Nanobody design against a RelE/ParE family toxin

The target was a RelE/ParE family toxin from a type II toxin-antitoxin system of Planctomycetales. The site combined an N-terminal loop and strand with neighbouring helices bearing both hydrophobic and charged side chains.

Target sequence: MSRRVSLTDRARRQLDDAAEWWSKNRSAEQAERWADLFTQAILDLGESAQRQPRARESKSLPIELRELLFGLGKKPSHRALFAIRPDQVVVYAIRHVSQSDVGIDDL

Starting nanobody: QVQLVESGGGLVQSGDSLRLSCTASGRTFSIYYMGWYRQAPGKRRELVADINLGGLTVYADSVKGRFTISRDNTKDTVYLQMNSLKPEDTAVYYCNALEFRTFREYWGKGTQVTVSS

Predicted structure:
Amino acid sequence: MSRRVSLTDRARRQLDDAAEWWSKNRSAEQAERWADLFTQAILDLGESAQRQPRARESKSLPIELRELLFGLGKKPSHRALFAIRPDQVVVYAIRHVSQSDVGIDDL
Amino acid sequence: QVQLVESGGGLVQSGDSLRLSCTASGRTFSIYYMGWYRQAPGKRRELVADINLGGLTVYADSVKGRFTISRDNTKDTVYLQMNSLKPEDTAVYYCNALEFRTFREYWGKGTQVTVSS
């Protein structure tokens, strides 16, 4: 039931970009805390991926895309979009919750 | 940066045991997963076994019950105990590590395991 968790190159860049945005627009302390806690939440998908809801985009894509919502406060700020493969969980995108729906070209 | 060095491969008979070791050096405290992949000639590299920082393990179906992965964080070393070896286990075995926060992967150069019938 447990699976290794990995990110595509694009998802890794998006994670780095989001952390940089937090550092520039809030504080280095908040960026560090956000990145550490979000990384832990992403890695926890190794145990919990099948319990996460399908992303709204899933019906318009050729793969079953699920989402993990995350934020430091009461409201989530970001979503990790992932798929479950037999041997691993693959995170394809990390987006702010306000960004437009992902399409196939975003994966 | 992380470097991975495998050891323990060799030529054995069907039914024998081997123990592979992989030692990490460099910024090793950032490693979350350590594991083993294998690649036989003409085949894709496939996961054999993986272990996370908390000791949770994953195995390929083809090796469950025969192979055991373990990790010694004091030596930055992962081990693969391979029992009841079969000719189909013949492959180059690669150590792999995944870094916390960056999700960057590191690979060893591999060690040959050959199981004769």
């Amino acid at each position: 039931m447990s699976r290794r968790v990995s990110l595509t190159d694009r998802a890794r860049r998006q994670l780095d970009d989001a952390a940089e945005w937090w550092s520039k627009n809030r504080s280095a302390e908040q960026a560090e805390r956000w990145a550490d806690l979000f990384t832990q939440a992403i890695l926890d998908l190794g145990e919990s991926a099948q319990r996460q809801p399908r992303a709204r985009e899933s019906k318009s894509l050729p793969i079953e895309l699920r989402e993990l919502l995350f934020g430091l406060g009461k409201k989530p700020s970001h979503r990790a979009l992932f798929a479950i493969r037999p041997d691993q969980v693959v995170v394809y995108a990390i987006r702010h919750v306000s960004q437009s729906d992902v399409g196939i070209d975003d994966l | 940066q992380v470097q991975l060095v495998e050891s323990g491969g060799g030529l054995v008979q069907s039914g024998d045991s081997l123990r592979l070791s992989c030692t990490a050096s460099g910024r090793t405290f950032s490693i979350y997963y350590m594991g083993w992949y294998r690649q036989a000639p003409g085949k894709r590299r496939e996961l054999v076994a993986d272990i996370n920082l908390g000791g949770l393990t994953v195995y390929a179906d083809s090796v469950k019950g025969r192979f055991t992965i373990s990790r010694d964080n004091t030596k930055d070393t992962v081990y693969l105990q391979m029992n009841s070896l079969k000719p189909e286990d013949t492959a180059v075995y690669y150590c792999n590590a995944l870094e916390f926060r960056t999700f960057r992967e590191y690979w060893g150069k591999g060690t040959q395991v050959t199981v004769s019938s």

All structures and binding outcomes here were computed, not measured. Residues are numbered sequentially along each chain, not by an antibody scheme. Every mutation was in the nanobody, and each candidate was built from and compared with the working design, the best one so far.

1. N96D replaced CDR3's Asn96, which hydrogen-bonded to target Arg4. The change increased predicted affinity and was carried forward. Asp96 formed a salt bridge with Arg4, and the added charge attraction probably outweighed the loss of packing between that arginine and the binder's Leu98.

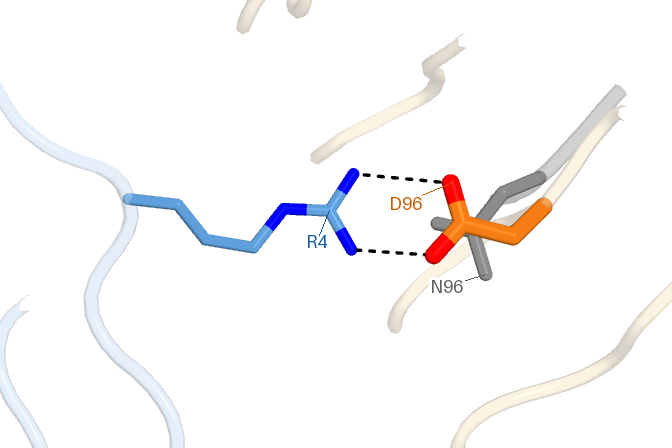
N96D beside target Arg4, with the old side chain gray, the new one orange and target residues blue. Here and below, any dashes link polar atoms that lie close in one sampled model; only those that persist from model to model count as bonds in the text.

2. Y33V and D96F altered CDR1's Tyr33, which lay against target Arg4, Val5 and Leu43 and hydrogen-bonded to the Val5 backbone, and Asp96, Arg4's partner. When they were modeled, the complex was greatly destabilized. No reliable pose emerged, perhaps because neither hydrophobic replacement could supply the polar bonds.

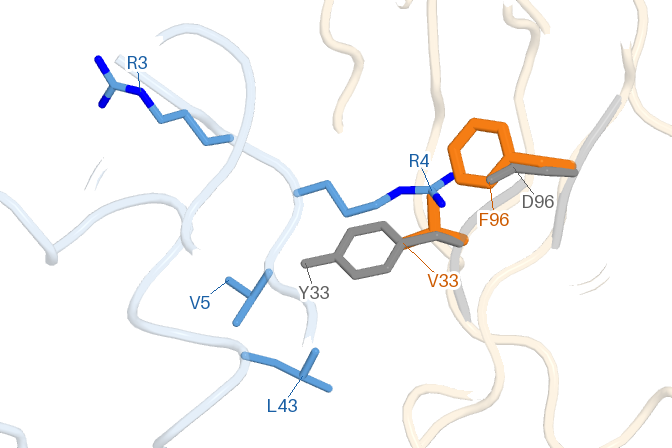
Y33V and D96F overlaid on the earlier pose, near target Arg4, Val5 and Leu43.

3. Y32N put a small amide in place of CDR1's Tyr32, which rested on target Leu43. Predicted binding dropped sharply, and the nanobody could not be placed with confidence. In this sequence context, the ring may have helped seat the loop.

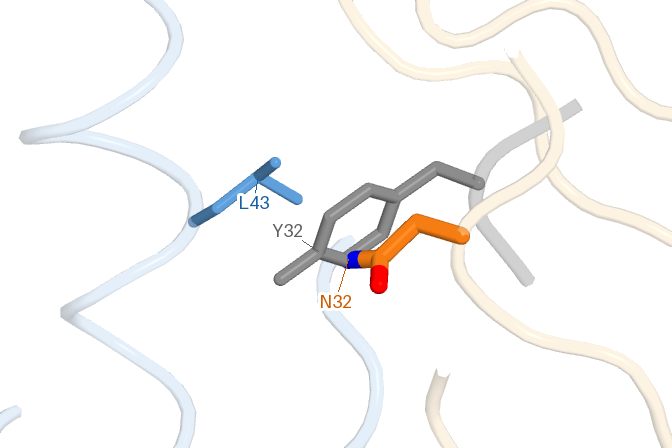
Y32N beside target Leu43.

4. Y32M exchanged the same tyrosine on target Leu43 for methionine. The change greatly decreased predicted affinity and left the pose uncertain. A flexible hydrophobic chain was apparently not enough to replace the ring.

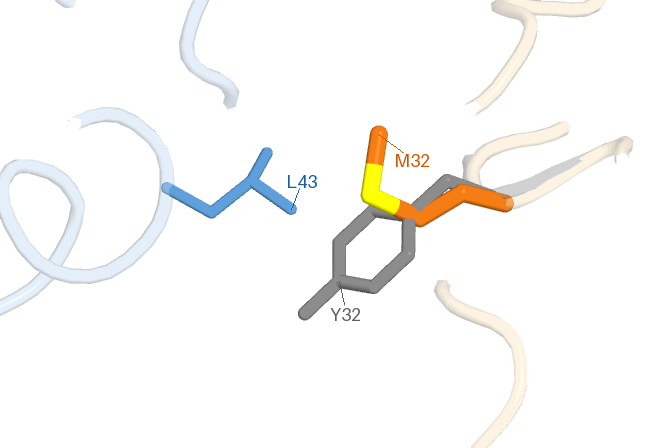
Y32M beside target Leu43.

5. G35Y added a ring at CDR1's Gly35, which only grazed target Arg4. When it was modeled, the complex was strongly destabilized, with no dependable arrangement. Tyrosine may have crowded the space around Arg4.

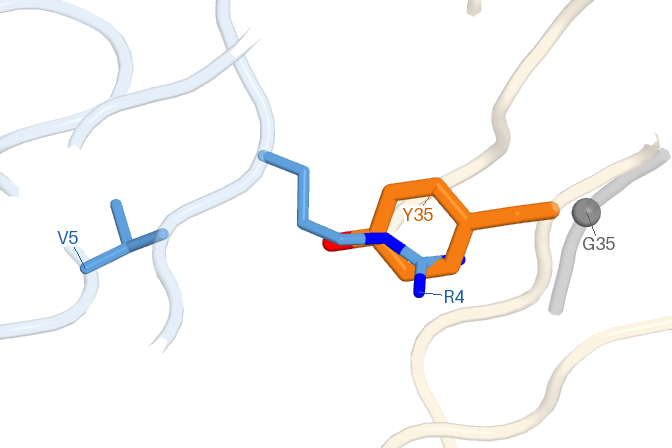
G35Y overlaid on the earlier pose, near target Arg4 and Val5.

6. Y33E and D50Q changed Tyr33, which contacted target Arg4, Val5 and Leu43, and CDR2's Asp50, which formed a salt bridge with Arg4. Predicted binding fell steeply, and the interface was unresolved. Losing the ring, the charge pair or both could have been responsible.

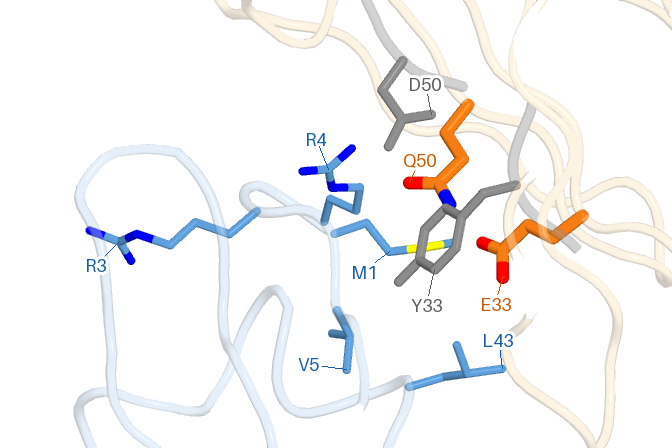
Y33E and D50Q near target Arg4, Val5 and Leu43.

7. D96P and R101S replaced Asp96, paired with target Arg4, and CDR3's Arg101, which bridged to target Glu32 and Asp36 and leaned on Ala35. Together they greatly decreased computed affinity, yielding no trustworthy pose. Removing charges at two separate patches was a likely cause, and proline may also have strained the backbone.

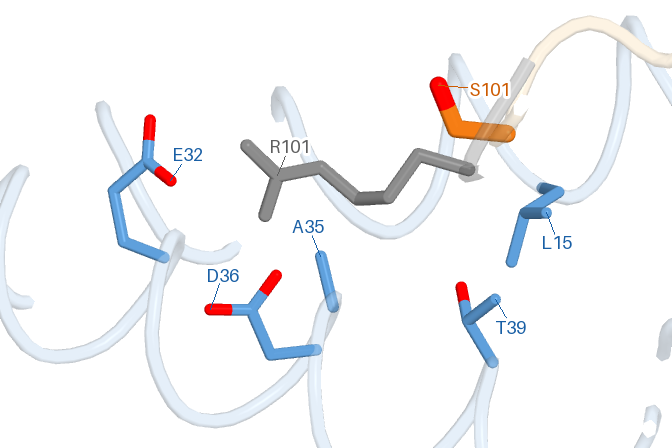
R101S overlaid on the earlier pose, near target Glu32, Ala35 and Asp36.

8. R101Y and F103V changed that same arginine and CDR3's Phe103, which nestled among target Leu7, Arg12, Leu15, Thr39, Ile42 and Leu43. The modeled complex was severely destabilized and its geometry uncertain. Tyrosine lacks the positive charge and valine probably underfilled the pocket, but their effects could not be separated.

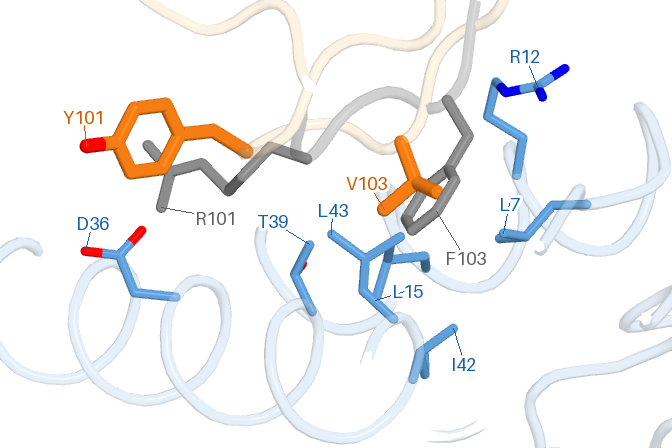
R101Y and F103V near target Leu7, Leu15, Asp36 and Ile42.

9. Y32N and L98Q replaced Tyr32, on target Leu43, and CDR3's Leu98, against target Ser6. Predicted binding rose, and this candidate became the working design. Asn32 still touched Leu43, while Gln98 hydrogen-bonded to the backbone of target Val5. The binder's Phe100 also gained contact with target Asp36, and its Glu105 a hydrogen bond to Ser6. Since Y32N alone had fared badly, L98Q made the difference in that background, plausibly by fastening CDR3 to the target strand.

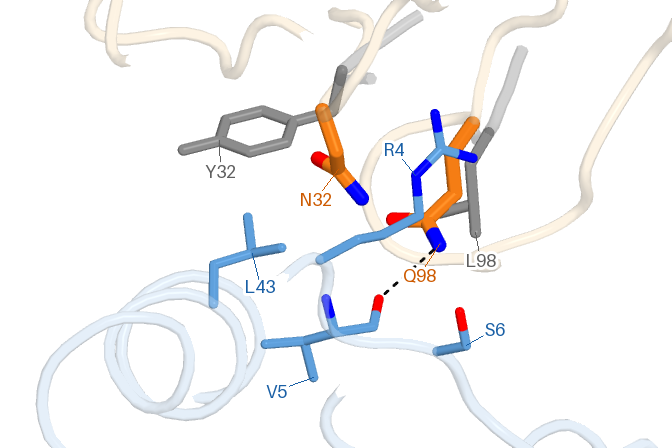
L98Q and Y32N near target Val5, Ser6 and Leu43.

10. L53K and R104I altered CDR2's Leu53, which had no consistent target contact, and CDR3's Arg104, which lay against the like-charged target Arg12. The pair increased predicted affinity, and both were kept. Lys53 made no lasting contact either, and Ile104 only brushed Arg12. Relief of charge repulsion seemed a reasonable explanation, although neither mutation was tested alone.

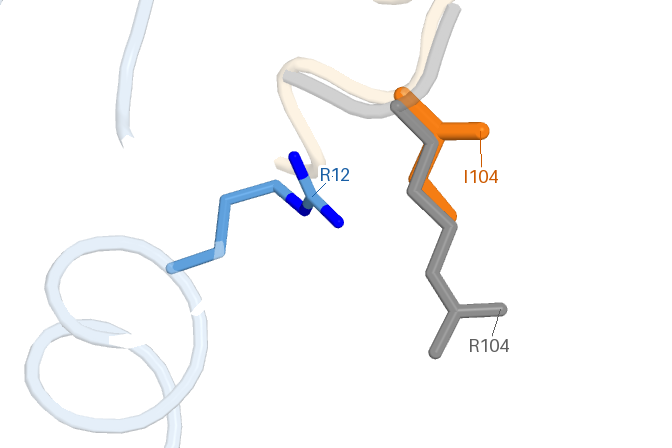
R104I beside target Arg12.

11. N32D and D50Q changed Asn32, on target Leu43, and Asp50, paired with target Arg4. When they were modeled, the complex was greatly destabilized. Asp32 lost steady contact, and the binder's Tyr33 let go of Leu43 and its hydrogen bond to target Val5. Gln50 hydrogen-bonded to Arg4 and the backbone of target Asp87. These and other new contacts apparently could not offset the lost salt bridge and loosened CDR1.

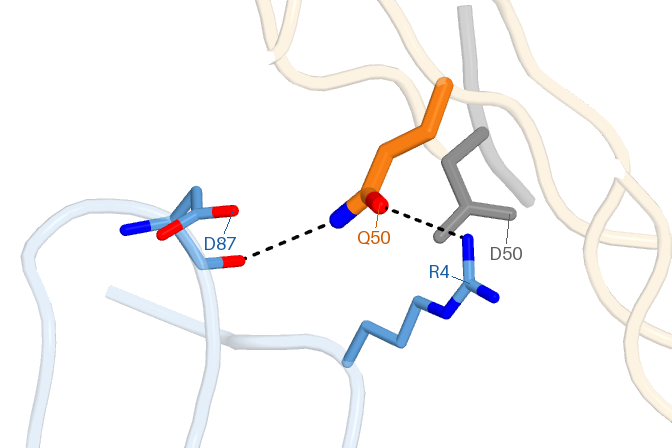
D50Q near target Arg4 and Asp87.

12. R101Y replaced Arg101, which now lay along target Ala35 and formed a salt bridge with Asp36. Predicted binding dropped sharply, without a credible pose. A neutral ring presumably could not stand in for a cation at this acidic patch.

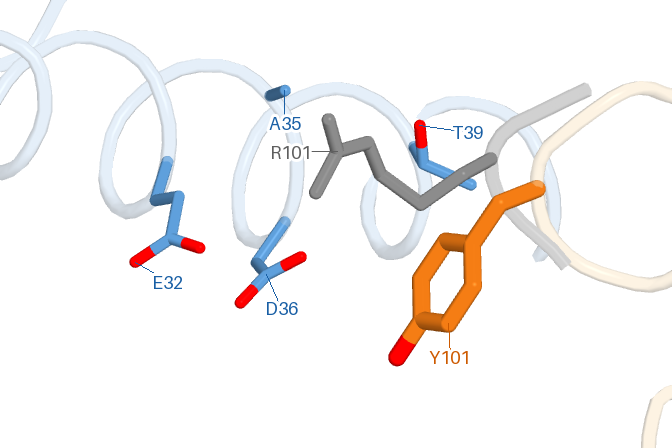
R101Y near target Glu32, Ala35 and Asp36.

13. D96K and F100V reversed the charge of Asp96, facing target Arg4, and shrank CDR3's Phe100, which covered target Asp36, Thr39 and Leu43. They greatly decreased expected affinity and left the placement in doubt. Lysine probably repelled Arg4, and valine may have covered too little of the helix.

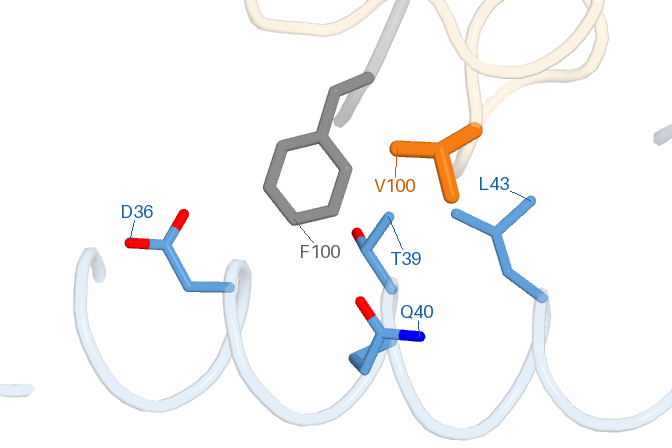
F100V overlaid on the earlier pose, near target Asp36, Thr39 and Leu43.

14. N32D and F103Y put a charge at Asn32, beside target Leu43, and a hydroxyl on Phe103, in the pocket around target Leu7, Leu15 and Ile42. The modeled complex was strongly destabilized, with no settled pose. Either group may have been too polar for its surroundings.

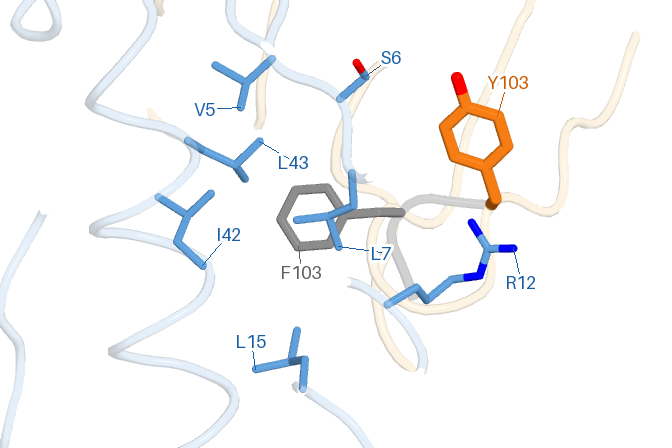
F103Y among target Leu7, Leu15, Ile42 and Leu43.

15. R101I substituted a branched hydrophobe for the arginine on target Ala35 and Asp36. Predicted binding fell steeply, and no contacts could be assigned reliably. As with tyrosine, the result suggested that arginine's charge and reach mattered.

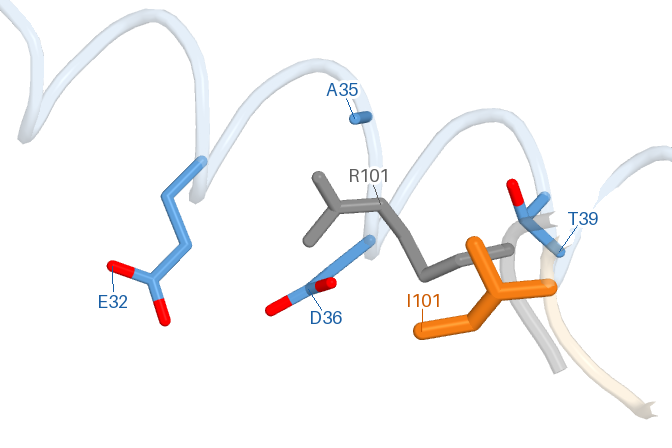
R101I near target Glu32, Ala35 and Asp36.

16. D50S shortened and neutralized Asp50, a salt-bridge partner of target Arg4. The change greatly decreased predicted affinity. Ser50 hydrogen-bonded to Arg4 and the binder's Val58 reached target Arg3, but its Arg101 lost packing against target Ala35 and Asp36. A neutral hydrogen bond seemed a poor substitute for the charge pair.

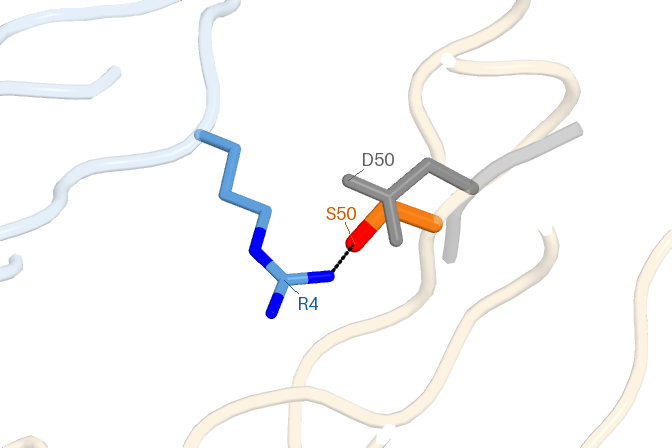
D50S beside target Arg4.

17. N52T and F103I changed CDR2's Asn52, which skimmed target Glu47, and the pocket-filling Phe103. When they were modeled, the complex was severely destabilized and poorly defined. Isoleucine may have fitted the pocket less well than a flat ring, though a contribution from Thr52 could not be excluded.

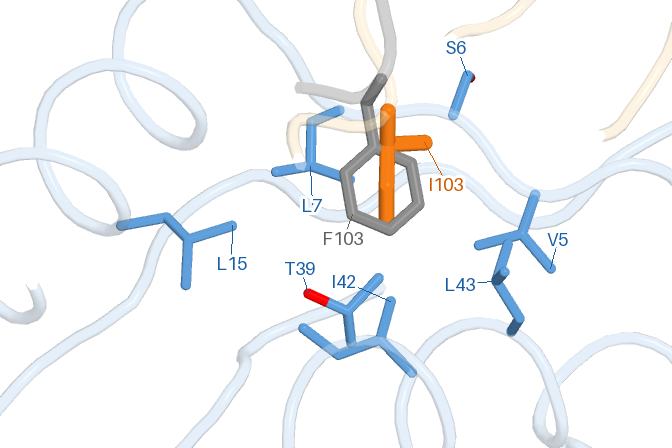
F103I among target Leu7, Leu15, Thr39 and Ile42.

18. D50K and F100I replaced Asp50, paired with target Arg4, and Phe100, spread over target Asp36, Thr39 and Leu43. Predicted binding dropped far, and no convincing pose was found. Repulsion between lysine and Arg4, poorer packing on the helix, or both could explain it.

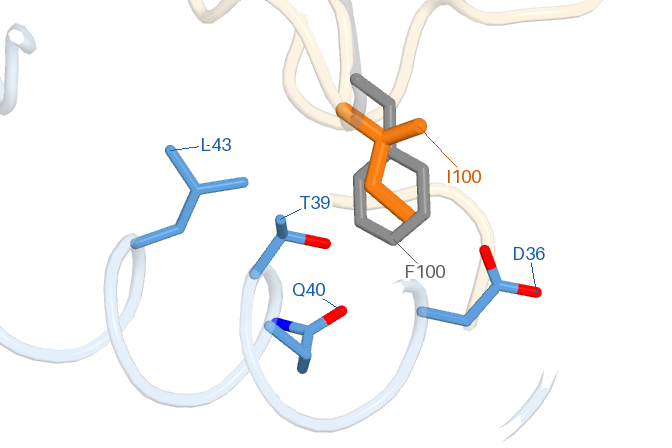
F100I near target Asp36, Thr39 and Leu43.

The best design was candidate 10, carrying Y32N, L53K, N96D, L98Q and R104I. Its interface was modeled with confidence, and its predicted binding was far better than that of the starting nanobody.

Final sequence: QVQLVESGGGLVQSGDSLRLSCTASGRTFSINYMGWYRQAPGKRRELVADINKGGLTVYADSVKGRFTISRDNTKDTVYLQMNSLKPEDTAVYYCDAQEFRTFIEYWGKGTQVTVSS

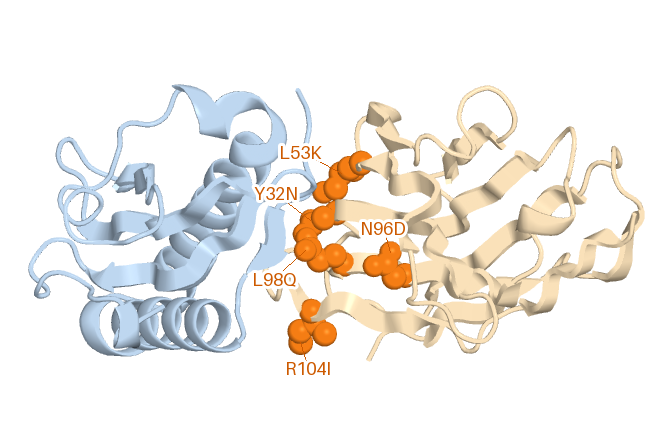
The final complex, with the target pale blue, the binder pale orange and side chains that differ from the start as orange spheres.

The predictions favored a binder that surrounds target Arg4 with acidic side chains. Single mutations supported aspartate at binder positions 50 and 96, and Glu105 supplied a further salt bridge. Along the target strand, the binder's Tyr33 and Gln98 provided hydrogen bonds to the Val5 backbone, and asparagine at position 32 was favored only alongside Gln98.

On the helices, the models preferred arginine at binder position 101, facing target Asp36. They also retained phenylalanine at 100, over target Thr39 and Leu43, and at 103, in the hydrophobic pocket, although these rings and Tyr33 were changed only in pairs of mutations. The predictions argued against neutralizing the binder's charges at 50, 96 or 101 and against adding bulk at Gly35. Less directly, they discouraged shrinking those aromatic residues, placing an acid at position 32, or putting positive charge beside target Arg4 or Arg12.